# Mutating a nanobody against the BRCT domain of replication factor C subunit 1

The starting design was a nanobody (VHH) with no well-defined placement on its target, the BRCT domain of replication factor C subunit 1 from Drosophila melanogaster. The structures and binding effects described here, however plausible, were computed rather than measured.

Target sequence: GSPDCLSGLTFVVTGVLESMEREEAESVIKEYGGKVMTVVGKKLKYLVVGEEAGPKKLAVAEELNIPILSEDGLFDLIREKSGIAKQVKEE

Starting nanobody: AVQLQASGGGFVQPGGSLRLSCAASGFLIEIYDSGWFRQAPGKEREFVSAIEAFSGKTYYADSVKGRFTISRDNSKNTVYLQMNSLRAEDTATYYCAATSSSSLAEESFGYWGQGTQVTVSS

Modelled complex:
Amino acid sequence: GSPDCLSGLTFVVTGVLESMEREEAESVIKEYGGKVMTVVGKKLKYLVVGEEAGPKKLAVAEELNIPILSEDGLFDLIREKSGIAKQVKEE
Amino acid sequence: AVQLQASGGGFVQPGGSLRLSCAASGFLIEIYDSGWFRQAPGKEREFVSAIEAFSGKTYYADSVKGRFTISRDNSKNTVYLQMNSLRAEDTATYYCAATSSSSLAEESFGYWGQGTQVTVSS
């Protein structure tokens, strides 16, 4: 099965993502052990932001200093947390 | 060590089928975009097919649509290319490749497997 590399991490997904629907991104997060929330609050670890993300959610995340991830940022986080070597970019 | 190993090539008659395999080691193939490229002697290497990380969305070159199917088996850490209705023009060395880039252009792929030869002849 998929590694449980997002265990202990909580996420909210907002806006329109580039490569998948919001619900698909939420399923990916859960598949790798993360928890999806609906409200941006102090216990939130990451806000995943696509196009036209909710302005209230962005404002609360900024006030609470919650890190913001793009769709690619979420994927990079999964790669980093899984402990798998990243592709070398110099080529 | 990060490695991609392509296999499954061979000789086949026109109209026949082959399945190519691209086994990944040292990383999870499912969290990278993966693709197949091919190169016939004297020609530029060309895109054949790709499958996106996570979503599994698939893409095909026009010349292979309806005949080839890319798939991924996450439990085996392997990407496949099922090639049906093979034609002489499909004769080439086939390479699998992977990238963390959101672009599927050939130059965005940083990890490449060794090629496997597919020969379609009467």
């Amino acid at each position: 099965g998929s590694p449980d590399c997002l265990s202990g991490l909580t996420f909210v997904v907002t806006g329109v993502l580039e490569s998948m629907e919001r619900e698909e991104a939420e399923s990916v997060i859960k598949e790798y052990g993360g928890k999806v929330m609906t409200v941006v609050g102090k216990k939130l670890k990451y806000l995943v932001v696509g196009e036209e993300a909710g302005p209230k959610k962005l404002a609360v995340a900024e006030e609470l200093n919650i890190p913001i991830l793009s769709e690619d940022g979420l994927f990079d986080l999964i790669r980093e947390k899984s402990g798998i070597a990243k592709q070398v970019k110099e080529e | 060590a990060v490695q991609l190993q392509a296999s499954g090539g061979g000789f086949v008659q026109p109209g026949g089928s082959l399945r190519l395999s691209c086994a990944a080691s040292g990383f999870l193939i499912e969290i990278y975009d993966s693709g197949w490229f091919r190169q016939a002697p004297g020609k530029e290497r060309e895109f054949v097919s790709a499958i996106e990380a996570f979503s599994g969305k698939t893409y095909y070159a026009d010349s292979v649509k309806g005949r080839f199917t890319i798939s991924r088996d996450n439990s085996k850490n392997t990407v496949y290319l099922q090639m049906n209705s093979l034609r002489a023009e499909d004769t080439a060395t086939y390479y699998c490749a992977a990238t963390s880039s959101s672009s599927l252009a050939e130059e965005s792929f940083g990890y490449w497997g060794q090629g496997t030869q597919v020969t379609v002849s009467s």

Residues were numbered sequentially along each chain, not by an antibody scheme. All mutations were in the nanobody, and each variant was made from and compared with the best design so far, called the reference.

## 1. F54L/T99S

F54L replaced an aromatic ring in CDR2 with an aliphatic side chain, and T99S removed a methyl group in CDR3. Neither original residue had assignable contacts. The predicted effect was negative, and the starting design remained the reference. The variant also lacked a reliable placement, so contacts could not explain the decline.

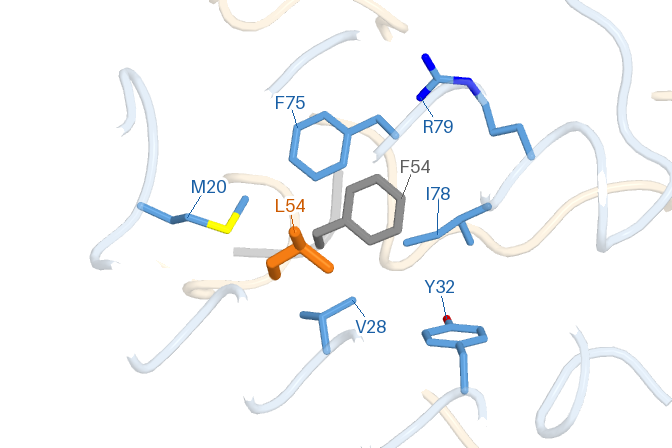
Close-up of F54L with target V28, Y32, F75 and I78, showing the old side chain in gray, the new one in orange and target residues in blue. Only one of the repeated predictions is pictured each time, with dashes for its possible hydrogen bonds; some don't hold up in repeat predictions, and the text doesn't count them.

## 2. S102K

S102K put a long, positively charged side chain in CDR3, where serine had no assignable partner. Computed binding went up, and the variant became the reference. The nanobody now adopted a defined position, with K102 lying against target D72 and forming a salt bridge to it. This charge pairing probably helped to anchor the loop.

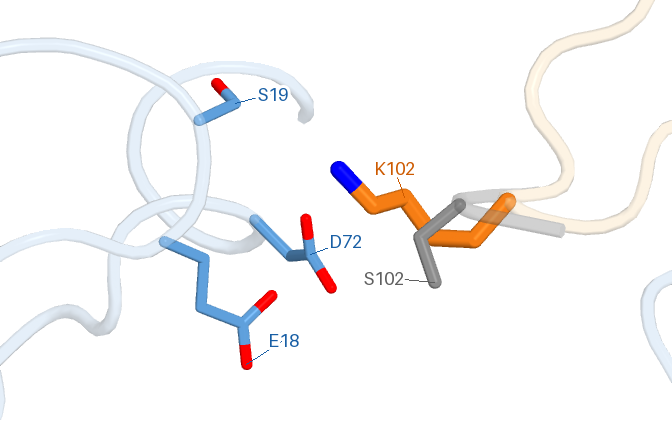
S102K with target E18, S19 and D72.

## 3. F27V/F54H/G110K/Y111W

These mutations spanned all three CDRs. In the reference, F27 rested on target I84, F54 sat among target V28, Y32, F75 and I78, and G110 grazed target V88. Y111 lay against target Q87 and hydrogen-bonded to its backbone.

The variant was expected to be a much weaker binder and was dropped. It had no dependable placement. A polar histidine plausibly suited the hydrophobic patch around F54 poorly, although the other mutations may have contributed.

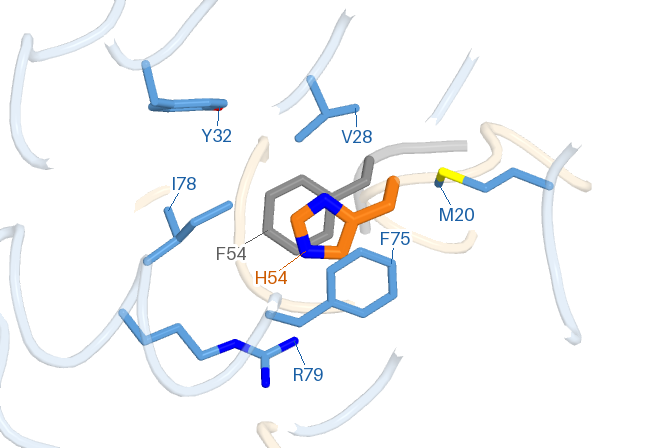
F54H, laid onto the earlier design's pose, with target V28, Y32, F75 and I78.

## 4. E52D/S101G/K102A/S108R

E52D shortened a CDR2 residue that brushed target S19. The other mutations fell in CDR3, where S101 skimmed target E90, K102 paired with target D72 and S108 had no consistent partner.

Computed binding fell steeply, leaving the reference in place. The nanobody no longer settled in one position. Alanine cannot form the salt bridge, which was probably part of the cost, but its effect was not isolated.

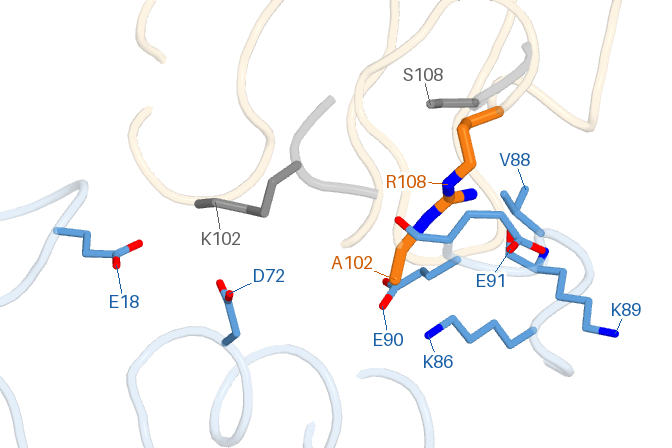
K102A and S108R, laid onto the earlier design's pose, with target E18, D72, V88 and E90.

## 5. L28Y/E30Q

Both mutations lay in CDR1. L28 rested on target P3, while E30 hydrogen-bonded to target S2 and Y32 and sat near the negatively charged target E31.

The pair was expected to help and was carried forward. Y28 reached target I84 as well as P3, and Q30 kept the hydrogen bonds without carrying a charge. Broader packing, relief of repulsion or both could account for the gain.

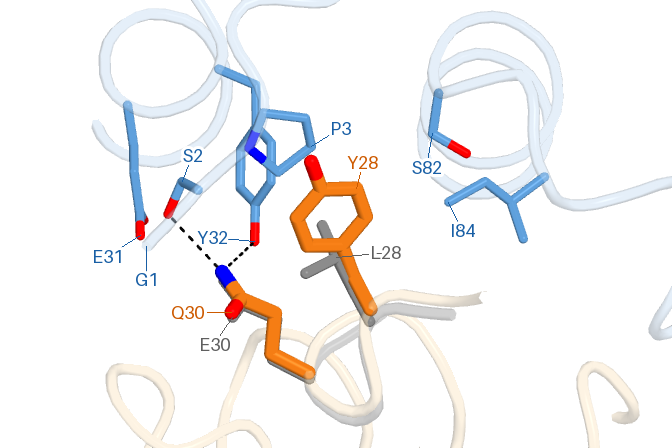
L28Y and E30Q with target S2, P3, E31, Y32 and I84.

## 6. G26K/F27Y/Y28D/A53G

This variant altered a stretch of CDR1 and one CDR2 residue. G26 had grazed target I84, F27 had leaned on it, and Y28 had spanned target P3 and I84. A53 had only just reached target R79.

The predicted effect was strongly negative, and the mutations were discarded. No reliable placement remained. Putting a charged aspartate against nonpolar proline and isoleucine was one likely liability.

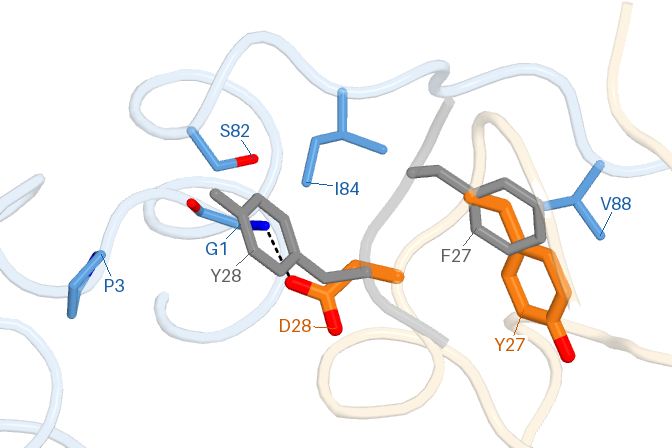
Y28D and F27Y with target P3, S82 and I84.

## 7. Y28L/E52L/F54Y/G110E

Y28L restored leucine beside target P3 and I84, and F54Y added a hydroxyl to the ring lying on target V28, Y32, F75 and I78. E52L changed a residue in slight contact with target S19, and G110E one with no lasting contact.

The variant was far inferior by the score and was not kept. It could not be placed with confidence. Because L28 had been compatible with a defined position earlier, a plausible suspect was the polar hydroxyl in a hydrophobic patch, though it was not tested alone.

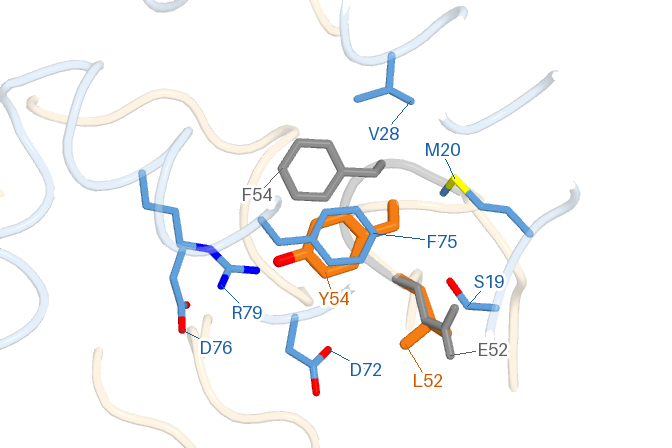
F54Y and E52L, laid onto the earlier design's pose, with target S19, V28, F75 and R79.

## 8. S55T/K102S

S55T added a methyl group to a CDR2 residue that brushed target S19 and M20. K102S removed the lysine, which in this reference formed salt bridges with both target E18 and D72.

Computed binding went down, so the reference stood. T55 made the same glancing contacts, but S102 found no stable partner, and Q30 lost its hydrogen bonds to target S2 and Y32. The missing positive charge was the likelier cause, with effects that apparently extended to CDR1.

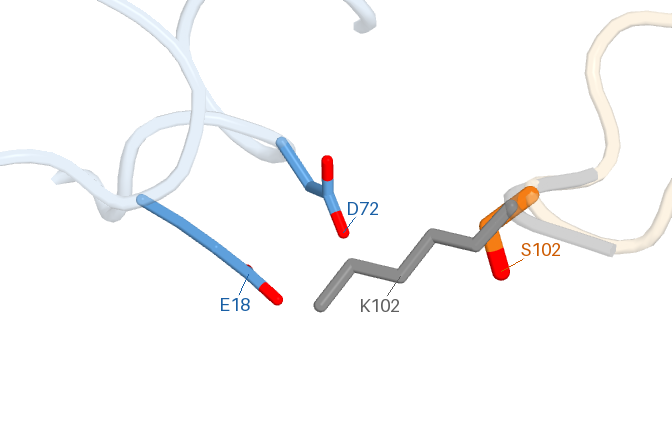
K102S with target E18 and D72.

## 9. G26S/Y32N/F54W/G110N

Y32N shrank a nanobody CDR1 residue that lay against target R79 and V88, while F54W enlarged the ring on the hydrophobic patch. Of the replaced glycines, G26 had skimmed target I84 and G110 had made no regular contact.

These mutations were expected to hurt badly and were dropped. The defined placement disappeared. Tryptophan may have been too bulky for the patch, and asparagine may have offered target R79 too little surface.

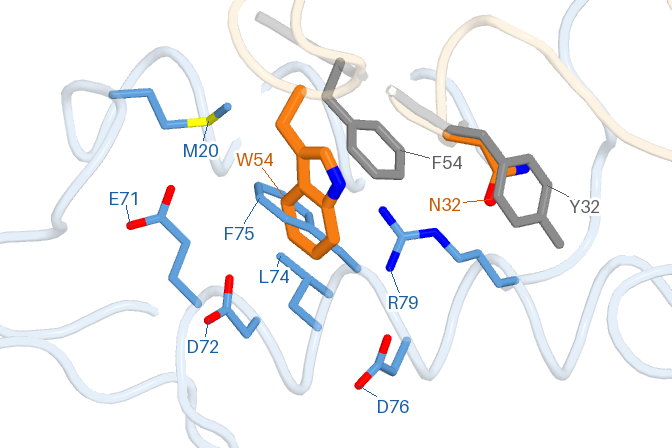
F54W and Y32N, laid onto the earlier design's pose, with target M20, F75, D76 and R79.

## 10. I31V/S55T

I31V trimmed a CDR1 residue that nestled against target Y32 and R79 and hydrogen-bonded to R79 through its own backbone. S55T again changed the serine at the edge of target S19 and M20.

The variant was expected to be a stronger binder and became the reference. V31 preserved the isoleucine's contacts, while T55 rested more fully on target S19. A closer local fit was plausible, but neither mutation could be credited alone.

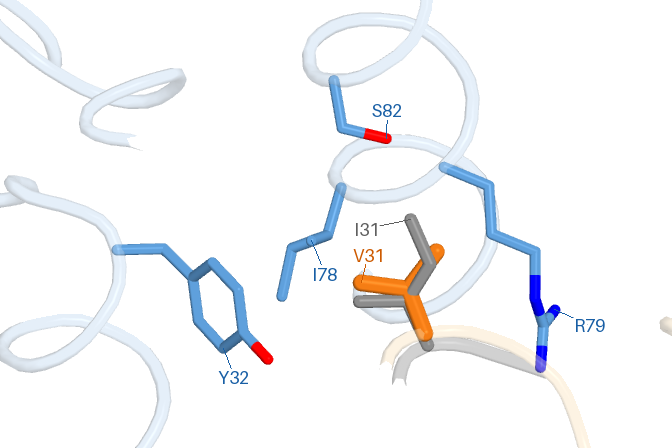
I31V with target Y32, I78, R79 and S82.

## 11. K57R

K57R exchanged one basic residue for another at a CDR2 position with no persistent target contact. Computed binding was essentially unchanged, and the reference kept its lysine. R57 gained a hydrogen bond to the backbone of target S19, which perhaps did little more than replace bonds to water.

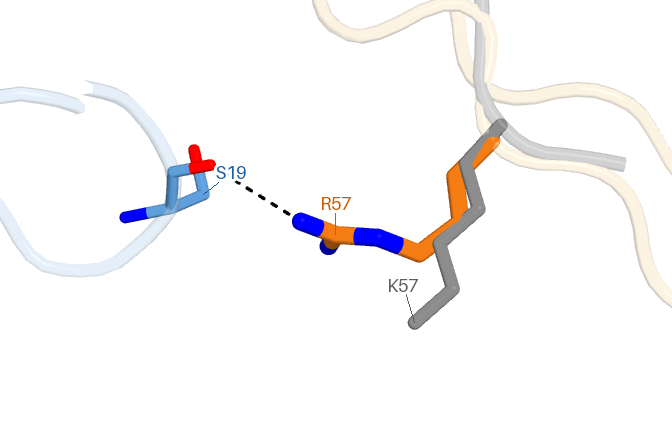
K57R with target S19.

## 12. Y32W/D33N/S34A/E52L

Y32W enlarged the nanobody ring resting on target R79. D33 and S34 in CDR1 and E52 in CDR2 had no consistent target partners in this reference.

The predicted effect was positive, and all four mutations were carried forward. W32 stayed on target R79, N33 just reached it, and A34 and L52 made no lasting contact. K102 kept its salt bridges but lost its packing against target D72. The contacts did not clearly explain the gain. A broader ring against arginine, or less negative charge facing a partly acidic site, may have helped.

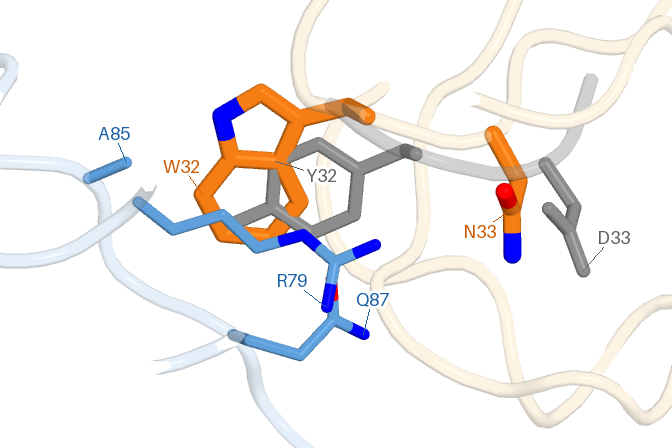
Y32W and D33N with target R79, A85 and Q87.

## 13. K102R/E107D

Both CDR3 mutations conserved charge. K102 had bridged to target E18 and D72, and E107 had grazed target E90.

The variant was about level by the score, and the reference was retained. R102 kept the salt bridges and added packing against target E18, while D107 had no stable contact. Positive charge appeared to matter more at position 102 than the shape of the group carrying it.

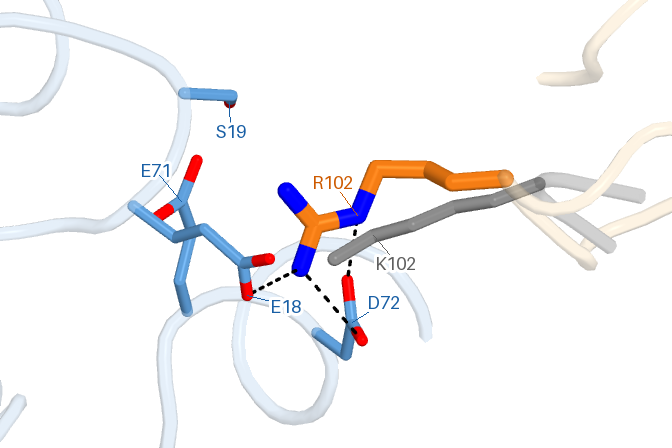
K102R with target E18, S19, E71 and D72.

## 14. E107P

E107P placed a rigid, uncharged residue where glutamate had lightly touched target E90. The predicted effect was roughly neutral, and the mutation was not adopted. P107 made no regular target contact, suggesting that this part of CDR3 contributed little to the interface.

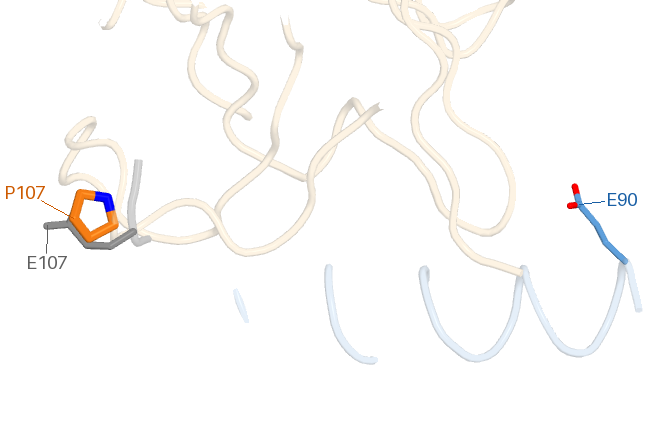
E107P with target E90.

## 15. Q30G/W32Y

Q30G removed the side chain that hydrogen-bonded to target S2 and Y32. W32Y returned the nanobody ring on target R79 to tyrosine.

Computed binding dropped sharply, and the reference held. G30 only brushed target Y32, whereas nanobody Y32 stayed on target R79 and gained a hydrogen bond to the backbone of target A85. Elsewhere, V31 lost contact with target I78, and framework N74 lost its backbone hydrogen bond with target G1. Since earlier references had carried tyrosine at position 32, glycine was the likelier cause, through lost bonds and a looser loop.

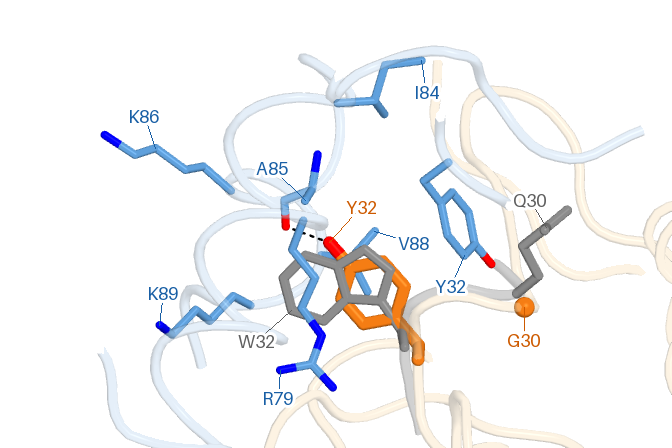
W32Y and Q30G with target Y32, R79 and A85.

## 16. E107D/S108T

These conservative mutations affected neighboring CDR3 residues. E107 had skimmed target E90, and S108 had skimmed target V88 and E90.

The pair was expected neither to help nor to hurt appreciably, and the reference was unchanged. D107 had no consistent partner and T108 only grazed target E91, which fitted a peripheral role for both positions.

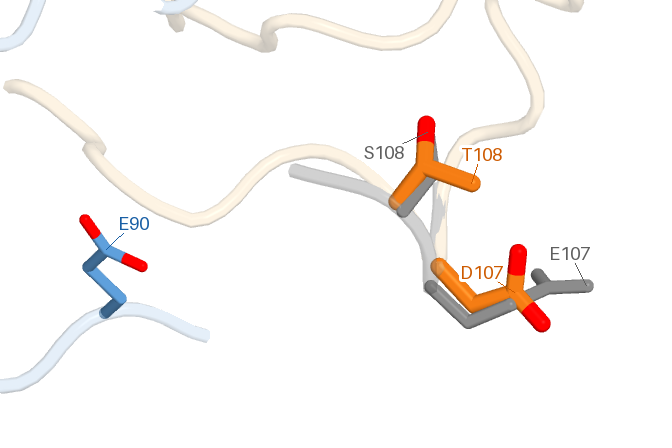
S108T and E107D with target E90.

## The final design and what the predictions favored

Variant 12 was the best design overall and was expected to be a much stronger binder than the start. It carried L28Y/E30Q/I31V/Y32W/D33N/S34A/E52L/S55T/S102K and had a confidently predicted interface.

Final nanobody: AVQLQASGGGFVQPGGSLRLSCAASGFYIQVWNAGWFRQAPGKEREFVSAILAFTGKTYYADSVKGRFTISRDNSKNTVYLQMNSLRAEDTATYYCAATSSKSLAEESFGYWGQGTQVTVSS

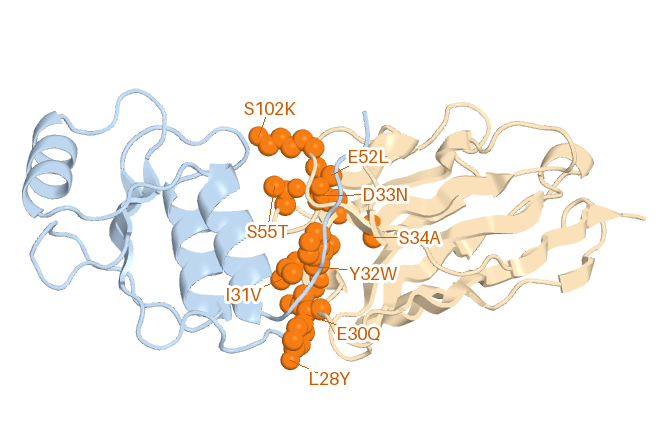
The whole final complex, with the target in pale blue, the nanobody in pale orange and side chains that differ from the start as orange spheres.

The predictions favored phenylalanine at nanobody position 54, against the helical patch of target V28, Y32, F75 and I78. They also favored lysine or arginine at position 102, paired with target E18 and D72.

CDR1 carried much of the remaining interface. The preferred loop had an aromatic Y28 on target P3 and S82, a neutral Q30 hydrogen-bonded to target S2 and Y32, and a compact, hydrophobic V31 against target Y32, I78 and R79. Target R79 was also met by the V31 backbone, the large ring of W32 and S100 from CDR3. At the margins, T55 rested on target S19 and the N74 backbone bonded to target G1, while the changes at positions 57 and 107 made little difference.

The predictions argued against an uncharged residue at position 102. With less certainty, because the mutations came in groups, they also argued against aspartate at 28, glycine at 30, asparagine at 32, and leucine, histidine, tyrosine or tryptophan in place of F54.